The binder, an antibody Fv, covers a surface built from two helices, the adjoining strands and their connecting loops, where hydrophobic side chains lie among lysines and glutamates. The target is a type IV restriction endonuclease Mrr domain-containing protein from the TACK group, and the sequence may be just one domain of it.

Target: MSCKDANGESVIVQYKRYTSQKVSSPEIQKFIGMMITEYKAKKGIYITTTDFTKPARELAIKHGIELWNGAKIAKLLIEQRKKMQREKSFKPSNLSS

Starting design: VH: QVQLQQSGPGLVKPSQTLSLTCGISGDSVSSSSSFWNWLRQSPSRGLEWLGRTYVSSTSFNDYAVSMKSRITINPDTSRNQFSLQLNSVTPEDTAVYYCARQLIREGGGLLFYFDVWGRGTLVTVSS VL: QSVLTQPPSASGTPGQRVTISCSGSSSNIGSRYVNWYQQVPGKPPKLLIYYDNRRPSGVSDRFSGSKSGTSASLAISGLQSEDEADYYCEAFDLSSGTMVFGGGTKLTVL

Predicted structure:
């Protein structure tokens, strides 16, 4: 899936909803191939409800792919709720999930 | 404020191991926001990336394909430095060697650029 | 041969605008950001432009970067004698998993 960031730059996003399976390095390799074929997208985020294997993390980091696991998603949701609780007095700056 | 201080011998005989060290001041080798890199520069090949180390909760080394069989990069968190070892050198390995910090920035992906460089070390491989 | 192709030389007179090209492929310039480095003789490279067109603090706005397709360009306006240096483009190459550089362009200020 292709999205735009706040600066109008294209971002390729892959989302995998697993119950227990971790994202493995072959899945990251497929995502890298997509980034090449989608050469208008200079950025990539891989999101999963579970986690990544160690080889998958290494492959993603060295290829400039941002990783979101279930813990990161939960942390971002908690931070968003805290900012909304404070927002009754102020408007928050740009916060994305 | 971040500075990289290179040390190591400038003359190495063929078939021996080239060994260099890069000390870091103003930052940590174990920063999750940085890769720590070795590069080299020669008239025949220009500027060439050799490899890098990443030291965080996920630690790994990443080497250029052409160098994988001969290269080792070792971080040393206690001395806040990282080293280069290049085995089985030939005169074609004669170059100025640089260490460099590569910043990692989040922004819909991980984005990289080399922002701080060492002064360089000329290493001559000759009998 | 360098993975990214730059002209080996460029020249201009003080006050002129000069451009330096950098040509790559879909696996590097076409899909990743380009960074530019300036190297004064006898010194290490210095970051000049990152993320295609952004300047770090302390770099003059006379330097600008742009990209189209698989090619990038560095422009120097109001050319000054201290701009005489080598200029390198750099990008990550997704297909090889390596940082790749251009061959460098020697800029002479006449």
């Amino acid at each position: 899936m292709s999205c735009k960031d706040a600066n109008g730059e294209s971002v390729i996003v892959q989302y995998k909803r697993y119950t227990s399976q971790k994202v493995s390095s072959p899945e990251i390799q497929k995502f890298i191939g997509m980034m090449i074929t989608e050469y208008k997208a200079k950025k990539g985020i891989y999101i999963t409800t579970t986690d990544f294997t160690k080889p998958a993390r290494e492959l993603a980091i060295k290829h400039g792919i941002e990783l979101w696991n279930g813990a990161k998603i939960a942390k971002l949701l908690i931070e968003q709720r805290k900012k909304m609780q404070r927002e009754k007095s102020f408007k928050p700056s740009n916060l994305s999930s | 404020q971040v500075q990289l201080q290179q040390s190591g011998p400038g003359l190495v005989k063929p078939s021996q191991t080239l060994s260099l060290t890069c000390g870091i001041s103003g930052d940590s080798v174990s920063s999750s926001s940085s890769f720590w890199n070795w590069l080299r520069q020669s008239p025949s090949r220009g500027l060439e990336w050799l490899g890098r180390t990443y030291v965080s909760s996920t630690s790994f080394n990443d080497y250029a394909v052409s160098m994988k069989s001969r290269i080792t990069i070792n971080p040393d968190t206690s001395r806040n430095q990282f080293s280069l070892q290049l085995n089985s050198v030939t005169p074609e390995d004669t170059a100025v060697y640089y260490c460099a910090r590569q910043l990692i920035r989040e922004g819909g992906g991980l984005l990289f650029y080399f922002d701080v460089w060492g002064r360089g070390t000329l290493v001559t491989v000759s009998s | 041969q360098s993975v990214l192709t730059q002209p080996p030389s460029a020249s201009g007179t003080p006050g002129q605008r000069v451009t330096i090209s950098c040509s790559g492929s879909s696996s590097n310039i076409g899909s990743r950001y380009v960074n530019w480095y300036q190297q004064v003789p006898g010194k290490p490279p210095k970051l000049l432009i990152y993320y295609d067109n952004r300047r770090p603090s302390g770099v003059s706005d006379r330097f600008s970067g742009s990209k189209s397709g698989t090619s990038a360009s560095l422009a120097i306006s109001g050319l000054q004698s201290e701009d005489e240096a080598d200029y390198y483009c750099e990008a990550f190459d997704l297909s090889s998993g390596t940082m790749v550089f251009g061959g460098g362009t020697k800029l002479t200020v006449l």

Every structure and binding outcome here is computed, and none is measured. Numbering runs sequentially along each chain, not by an antibody scheme, and binder residues are marked heavy or light.

At the start, heavy CDR-H3 lies against target Lys43, Gly44 and Gly64 through Glu66, making hydrogen bonds with its backbone. CDR-H1 and CDR-H2 cover the target helix bearing Ile61 and Lys62, while the light chain reaches target Ile36, Tyr39, Lys42 and His63.

## Step 1: heavy 57 and 105

Heavy Ser57Glu with Arg105Lys, compared with the starting design, produces tighter predicted binding. Neither position, in CDR-H2 and CDR-H3 respectively, touches the target consistently before or after, so the contacts do not explain the gain. Both changes are carried forward into the running best.

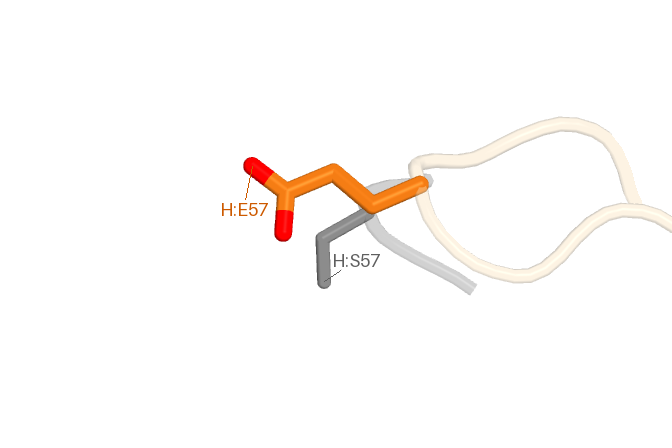
Heavy Ser57Glu, with the old side chain gray and the new one orange; target residues, blue in close-ups, are too distant to appear here. Only one of the repeated predictions is pictured each time, with dashes for its possible hydrogen bonds; the discussion ignores those that don't recur across predictions.

## Step 2: heavy 108 and 109

With heavy Gly108His and Gly109Gln, the modelled association seems to deteriorate. These CDR-H3 glycines both bond through their backbones to target Glu66, and the first also to Gly44. Their replacements bond to target Lys43 and Lys42 instead, and heavy Leu110 leaves target Ile61. The loop appears to shift out of its seat, though either change could be responsible, and both are dropped.

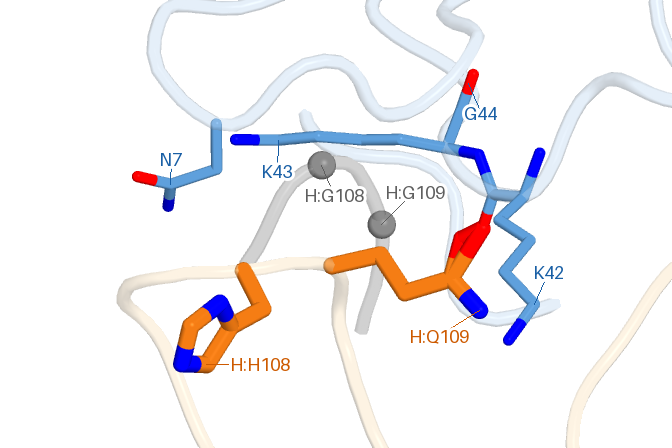
Heavy Gly108His and Gly109Gln near target Asn7, Lys42, Lys43 and Gly44, with the old binder superposed on the new pose.

## Step 3: heavy 60

Heavy Phe60Met versus the running best: the predicted advantage goes to the running best. In CDR-H2, either side chain lies against target Glu58, Ile61 and Lys62. Since the partners are unchanged, I can only infer that a flat, rigid ring covers this helix face better than a flexible methionine.

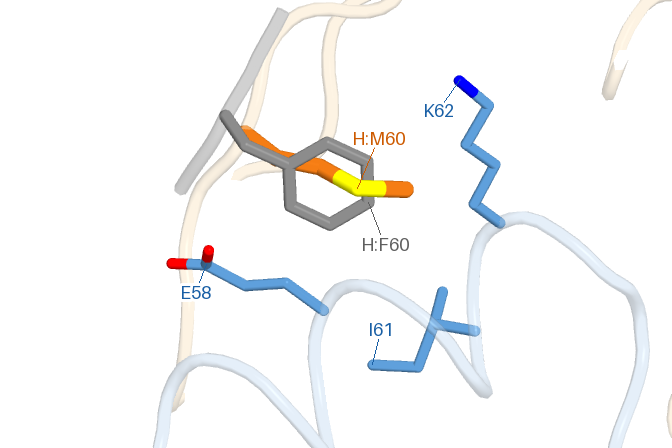
Heavy Phe60Met beside target Glu58, Ile61 and Lys62.

## Step 4: light 51 and 97

Light Tyr51Phe with Gly97Ile produces much looser predicted binding than the running best. Light 51, in CDR-L2, has no persistent contact in either form. In CDR-L3, the glycine only grazes target His63, whereas isoleucine presses against it, and heavy Phe112 loses target Lys62. Crowding near that histidine is plausible, but the pair does not isolate it.

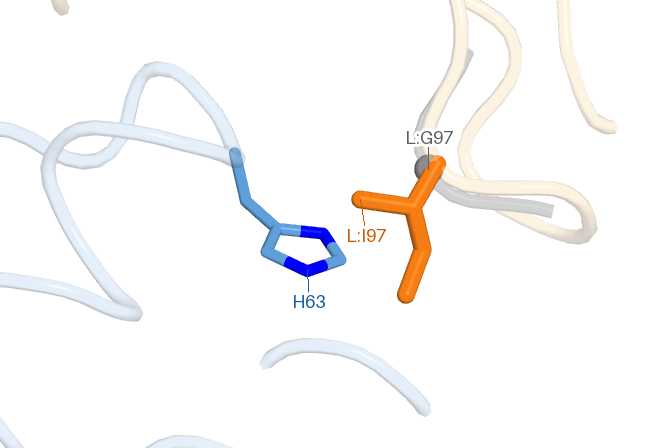
Light Gly97Ile next to target His63.

## Step 5: heavy 109 and 110

With heavy Gly109Lys and Leu110Asp, the computed association seems to weaken. The leucine lies across target Ile61, Gly64, Ile65 and Glu66, with a main-chain hydrogen bond to Gly64; aspartate merely brushes Lys43 and Gly64. The lysine gives up the glycine's bond to target Glu66 and scarcely reaches Asn7. A carboxylate probably suits this partly hydrophobic, partly acidic patch poorly, though losing the glycine may also matter.

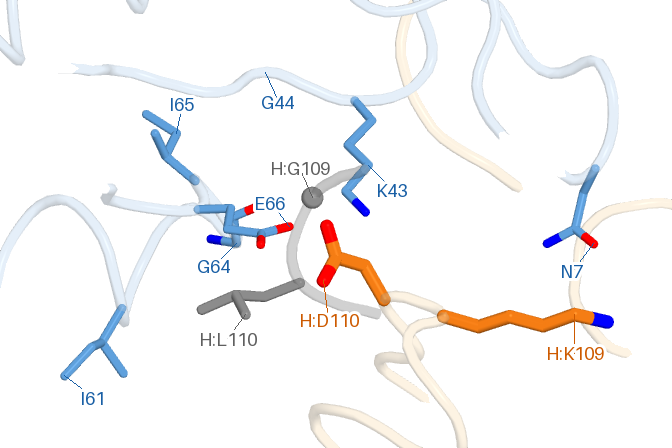
Heavy Gly109Lys and Leu110Asp, with target residues including Asn7, Lys43, Ile61, Gly64 and Glu66.

## Step 6: heavy 108

Heavy Gly108Phe versus the running best: the predicted advantage goes to the variant. The backbone bond to target Gly44 goes, but the one to Glu66 stays, and the ring settles against target Val11 and Trp68. Heavy Gly107 also gains a bond to target Glu66. Covering hydrophobic strand surface that glycine cannot reach likely accounts for the gain, and the change is kept.

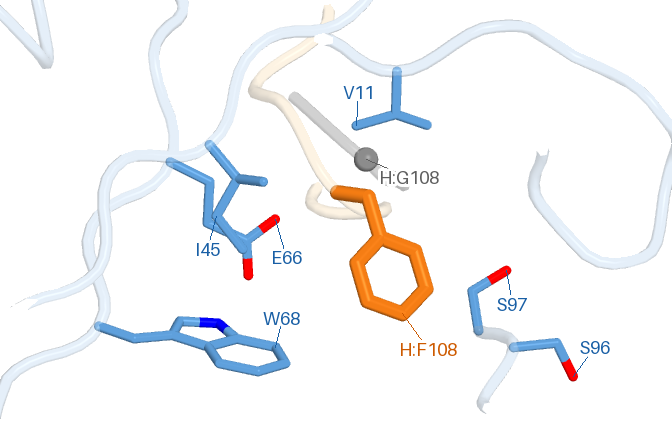
Heavy Gly108Phe, with target residues including Val11, Ile45, Glu66 and Trp68.

## Step 7: heavy 112 and light 27

Heavy Phe112Gln with light Ser27Asp produces far looser predicted binding than the running best. Beforehand, the phenylalanine rests on target Lys62 and Gly64, and the CDR-L1 serine on Ile36. The variant cannot be placed reliably, so its contacts are unknown. Removing a ring and setting a charge beside an isoleucine could each be costly.

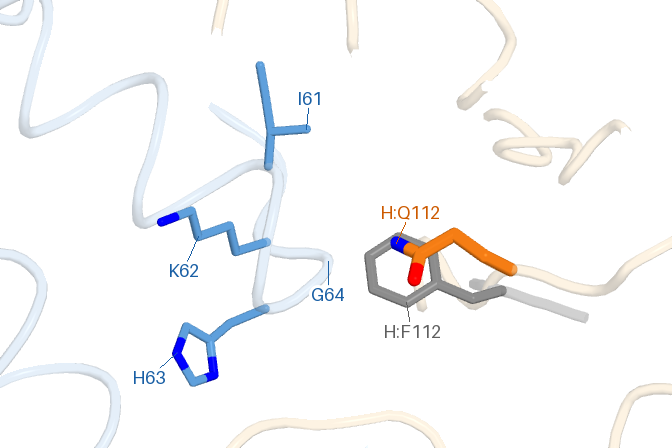
Heavy Phe112Gln, with target Ile61, Lys62, His63 and Gly64.

## Step 8: light 27

With light Ser27Trp, the modelled association seems to deteriorate. Tryptophan still meets target Ile36, but light Leu94 loses target Ile32 and heavy Phe112 loses target Lys62. A new bond from light Arg32 to the backbone of target His63 apparently does not compensate. The extra bulk may nudge neighbouring loops out of position.

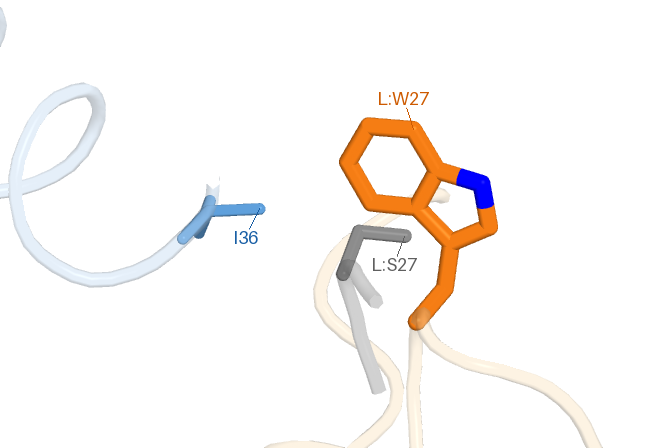
Light Ser27Trp beside target Ile36.

## Step 9: heavy 35 and light 94

Heavy Phe35Met and light Leu94Tyr versus the running best: the prediction favors the running best. In CDR-H1, methionine hardly reaches target Ile61, which the ring covers. In CDR-L3, leucine spans target Ile32, Met35, Ile36 and His63, while tyrosine retains only Ile36. Heavy Arg52 and light Arg32 also lose their bonds to the target backbone. Packing thins on both helices, so either change could be at fault.

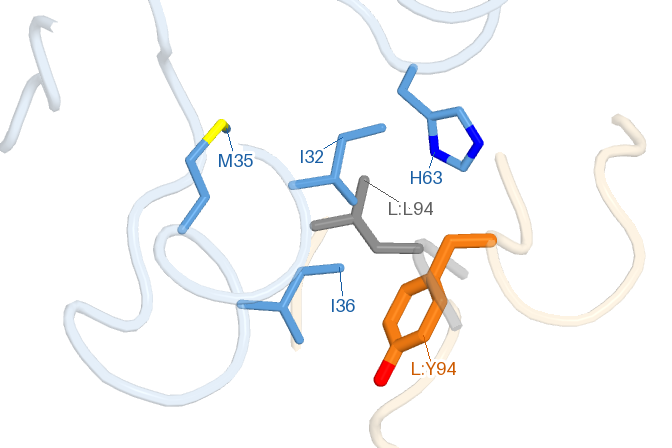
Light Leu94Tyr, with target Ile32, Met35, Ile36 and His63.

## Step 10: heavy 108

Heavy Phe108Ser, compared with the running best, produces looser predicted binding. Serine keeps the backbone bond to target Glu66 and still touches Val11, but no longer reaches Trp68. This supports the idea that the ring's contact with the tryptophan contributes to the gain in step 6.

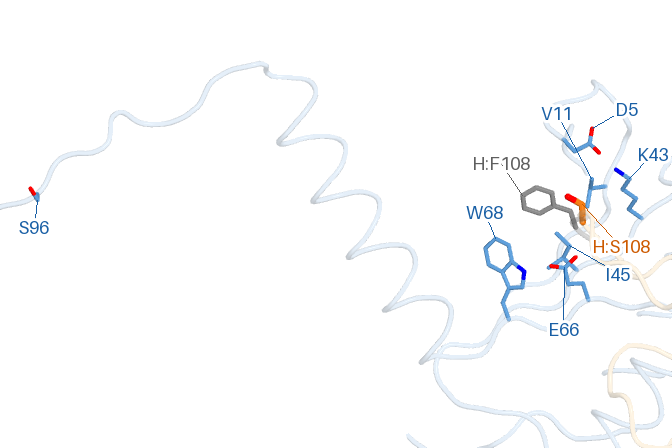
Heavy Phe108Ser, with target residues including Val11, Glu66 and Trp68.

## Step 11: light 32

With light Arg32Trp, the computed association seems to deteriorate sharply. This CDR-L1 arginine donates a hydrogen bond to the backbone of target Lys42. The variant has no trustworthy placement to inspect, but a broad, stiff indole presumably cannot stand in for a long, flexible donor.

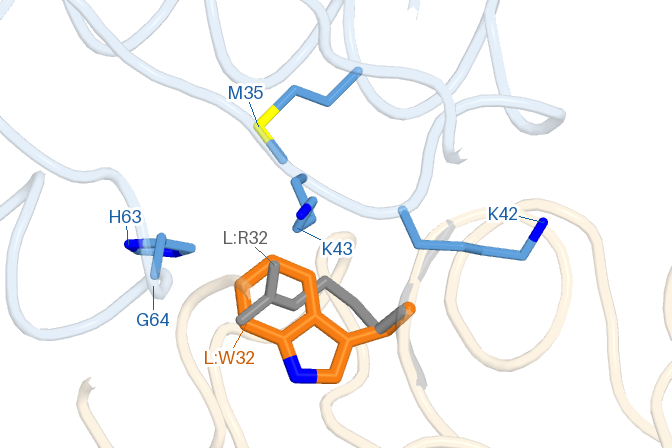
Light Arg32Trp, superposed on the earlier design's pose, with target Met35, Lys42, Lys43, His63 and Gly64.

## Step 12: heavy 60 and light 94

Heavy Phe60Met and light Leu94Tyr versus the running best: the predicted advantage stays with the running best. Methionine again keeps the ring's partners, and tyrosine again holds only target Ile36. Heavy Thr58 gains a hydrogen bond to target Glu58, and heavy Asp62 a salt bridge to target Lys62, but these seem not to repay the lost packing. The methionine is already unfavorable alone in step 3, so the tyrosine's share remains uncertain.

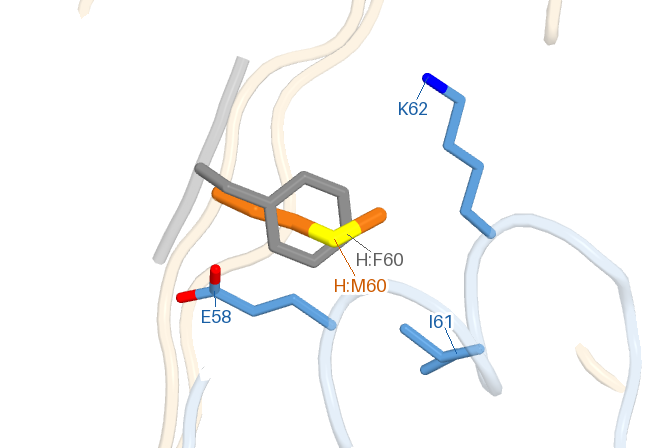
Heavy Phe60Met, with target Glu58, Ile61 and Lys62.

## Step 13: heavy 106 and light 31

Heavy Glu106Arg with light Ser31Ala produces tighter predicted binding than the running best. The CDR-H3 glutamate sits against the like charge of target Glu66, which arginine only skims. In CDR-L1, the serine's glancing contacts give way to alanine resting on target Tyr39. Light Tyr51 also gains contact with target Lys42, while light Lys67 is no longer close to that positive charge. Less repulsion and better nonpolar contact may both help, and the changes go forward together.

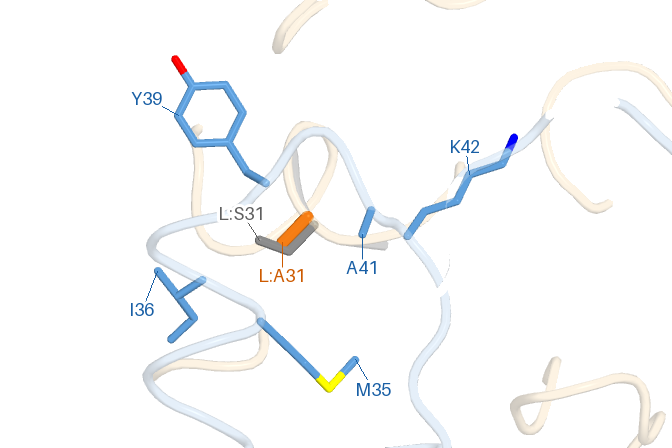
Light Ser31Ala among target Met35, Ile36, Tyr39, Ala41 and Lys42.

## Step 14: heavy 35 and light 30

With heavy Phe35Tyr and light Gly30Lys, the modelled association seems to weaken. Tyrosine keeps target Ile61 and adds hydrogen bonds to the backbone there and at Lys62. The CDR-L1 lysine leans on target Tyr39, which glycine hardly meets. These added contacts do not explain the loss, though burying a hydroxyl has a cost, and light Lys67 is again near target Lys42.

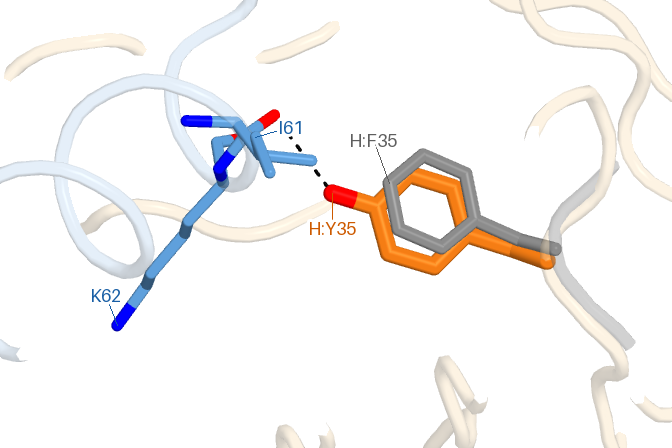
Heavy Phe35Tyr beside target Ile61 and Lys62.

## Step 15: light 27

Light Ser27Leu versus the running best: the computed advantage goes to the running best. Although more hydrophobic, leucine loses the serine's contact with target Ile36. Hydrogen bonds from light Arg32 to target Lys42 and from light Tyr51 to target Glu9 also disappear. Taken with the tryptophan result, this suggests that small size matters here.

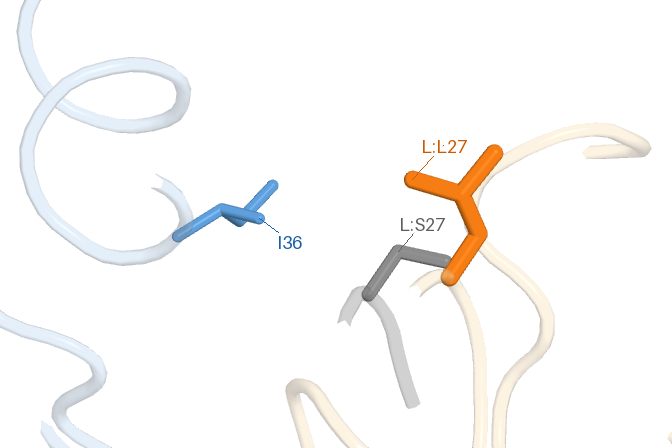
Light Ser27Leu, with target Ile36.

## Step 16: heavy 54

Heavy Tyr54Phe, compared with the running best, produces roughly equivalent predicted binding. This CDR-H2 ring goes from grazing target Ile61 to lying against it, and heavy Thr58 picks up target Glu58. The hydroxyl looks dispensable, but the running best keeps its tyrosine.

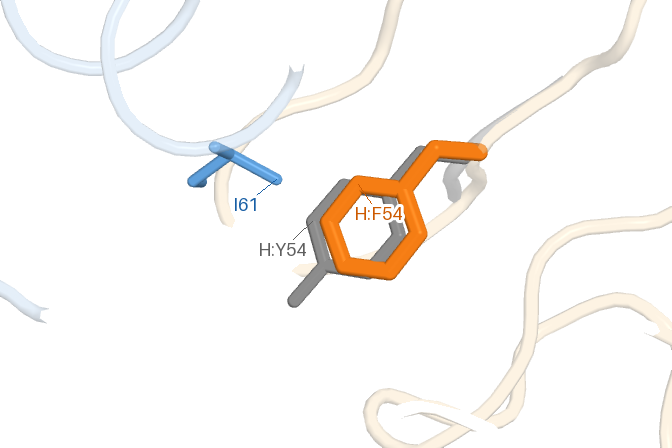
Heavy Tyr54Phe near target Ile61.

## Step 17: heavy 112

With heavy Phe112Trp, the modelled association seems to hold. The larger ring keeps target Gly64 and exchanges Lys62 for His63, while light Tyr33 takes over from light Tyr51 at target Glu9 and Lys42. The trades appear to balance, and the change is not carried forward.

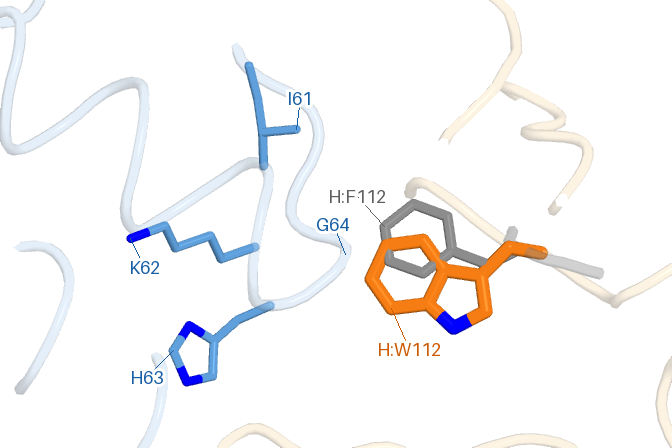
Heavy Phe112Trp beside target Ile61, Lys62, His63 and Gly64.

## Step 18: heavy 58 and light 52

Heavy Thr58Ile and light Asp52Asn versus the running best: the prediction favors the running best. In CDR-H2, isoleucine extends the threonine's contact with target Arg57 to Lys54 and Glu58. In CDR-L2, asparagine swaps a salt bridge with target Lys42 for a hydrogen bond to Glu9. Heavy Gly107 and Phe108 also lose their backbone bonds to target Glu66. The polar losses probably outweigh the added packing, though neither change is tested alone.

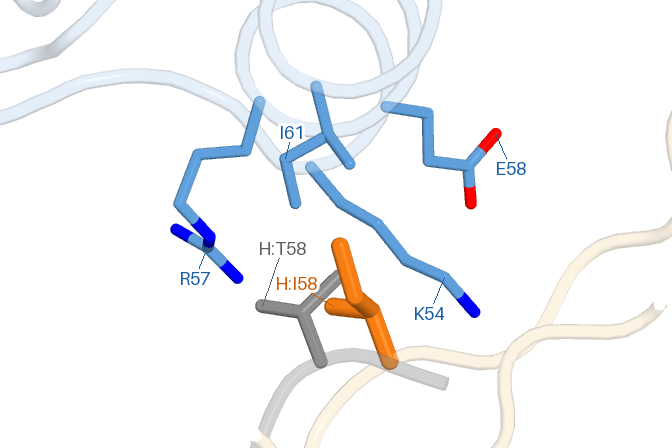
Heavy Thr58Ile, with target Lys54, Arg57, Glu58 and Ile61.

## The resulting design

The overall best is the design from step 13, carrying heavy Ser57Glu, Arg105Lys, Glu106Arg and Gly108Phe with light Ser31Ala. It is predicted to bind far better than the start, and its interface is modelled with confidence.

Final design: VH: QVQLQQSGPGLVKPSQTLSLTCGISGDSVSSSSSFWNWLRQSPSRGLEWLGRTYVSETSFNDYAVSMKSRITINPDTSRNQFSLQLNSVTPEDTAVYYCARQLIKRGFGLLFYFDVWGRGTLVTVSS VL: QSVLTQPPSASGTPGQRVTISCSGSSSNIGARYVNWYQQVPGKPPKLLIYYDNRRPSGVSDRFSGSKSGTSASLAISGLQSEDEADYYCEAFDLSSGTMVFGGGTKLTVL

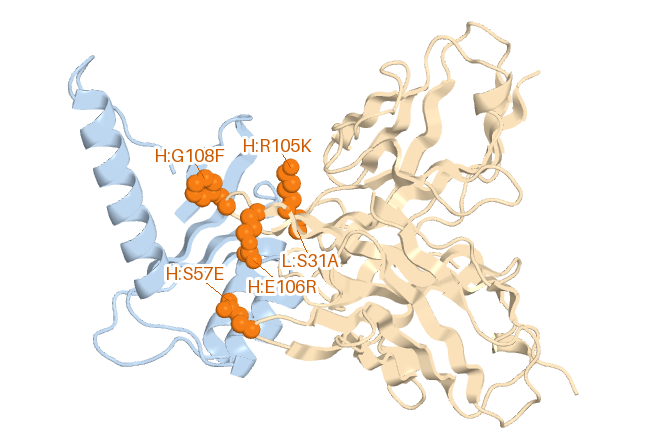
The final complex, with the target pale blue, the binder pale orange and side chains that differ from the start as orange spheres.

The predictions favor a CDR-H3 whose backbone bonds to target Glu66 and Gly64, with glycines retained at heavy 107 and 109 and leucine at heavy 110. Phenylalanine at heavy 108, reaching target Val11 and Trp68, is the one gain traced to a single change. Around target Ile61 through Gly64, they favor phenylalanines at heavy 35 and 60, and accept either ring tried at heavy 54 and 112.

On the light chain, they favor a small residue at 27, arginine at 32 and, on evidence from paired changes, aspartate at 52 facing target Lys42 and leucine at 94 against the hydrophobic helix face. Arginine at heavy 106 and alanine at light 31 are favored as a pair, as are heavy Glu57 and Lys105, which make no steady contact.

The changes to avoid, by these predictions, are bulk at light 27, tryptophan at light 32 and flexible or polar substitutes for the interface rings. Less certainly, they also disfavor bulk at light 97 and acidic side chains near target Glu66. Added contacts tend not to pay when the existing packing and backbone bonds are disturbed.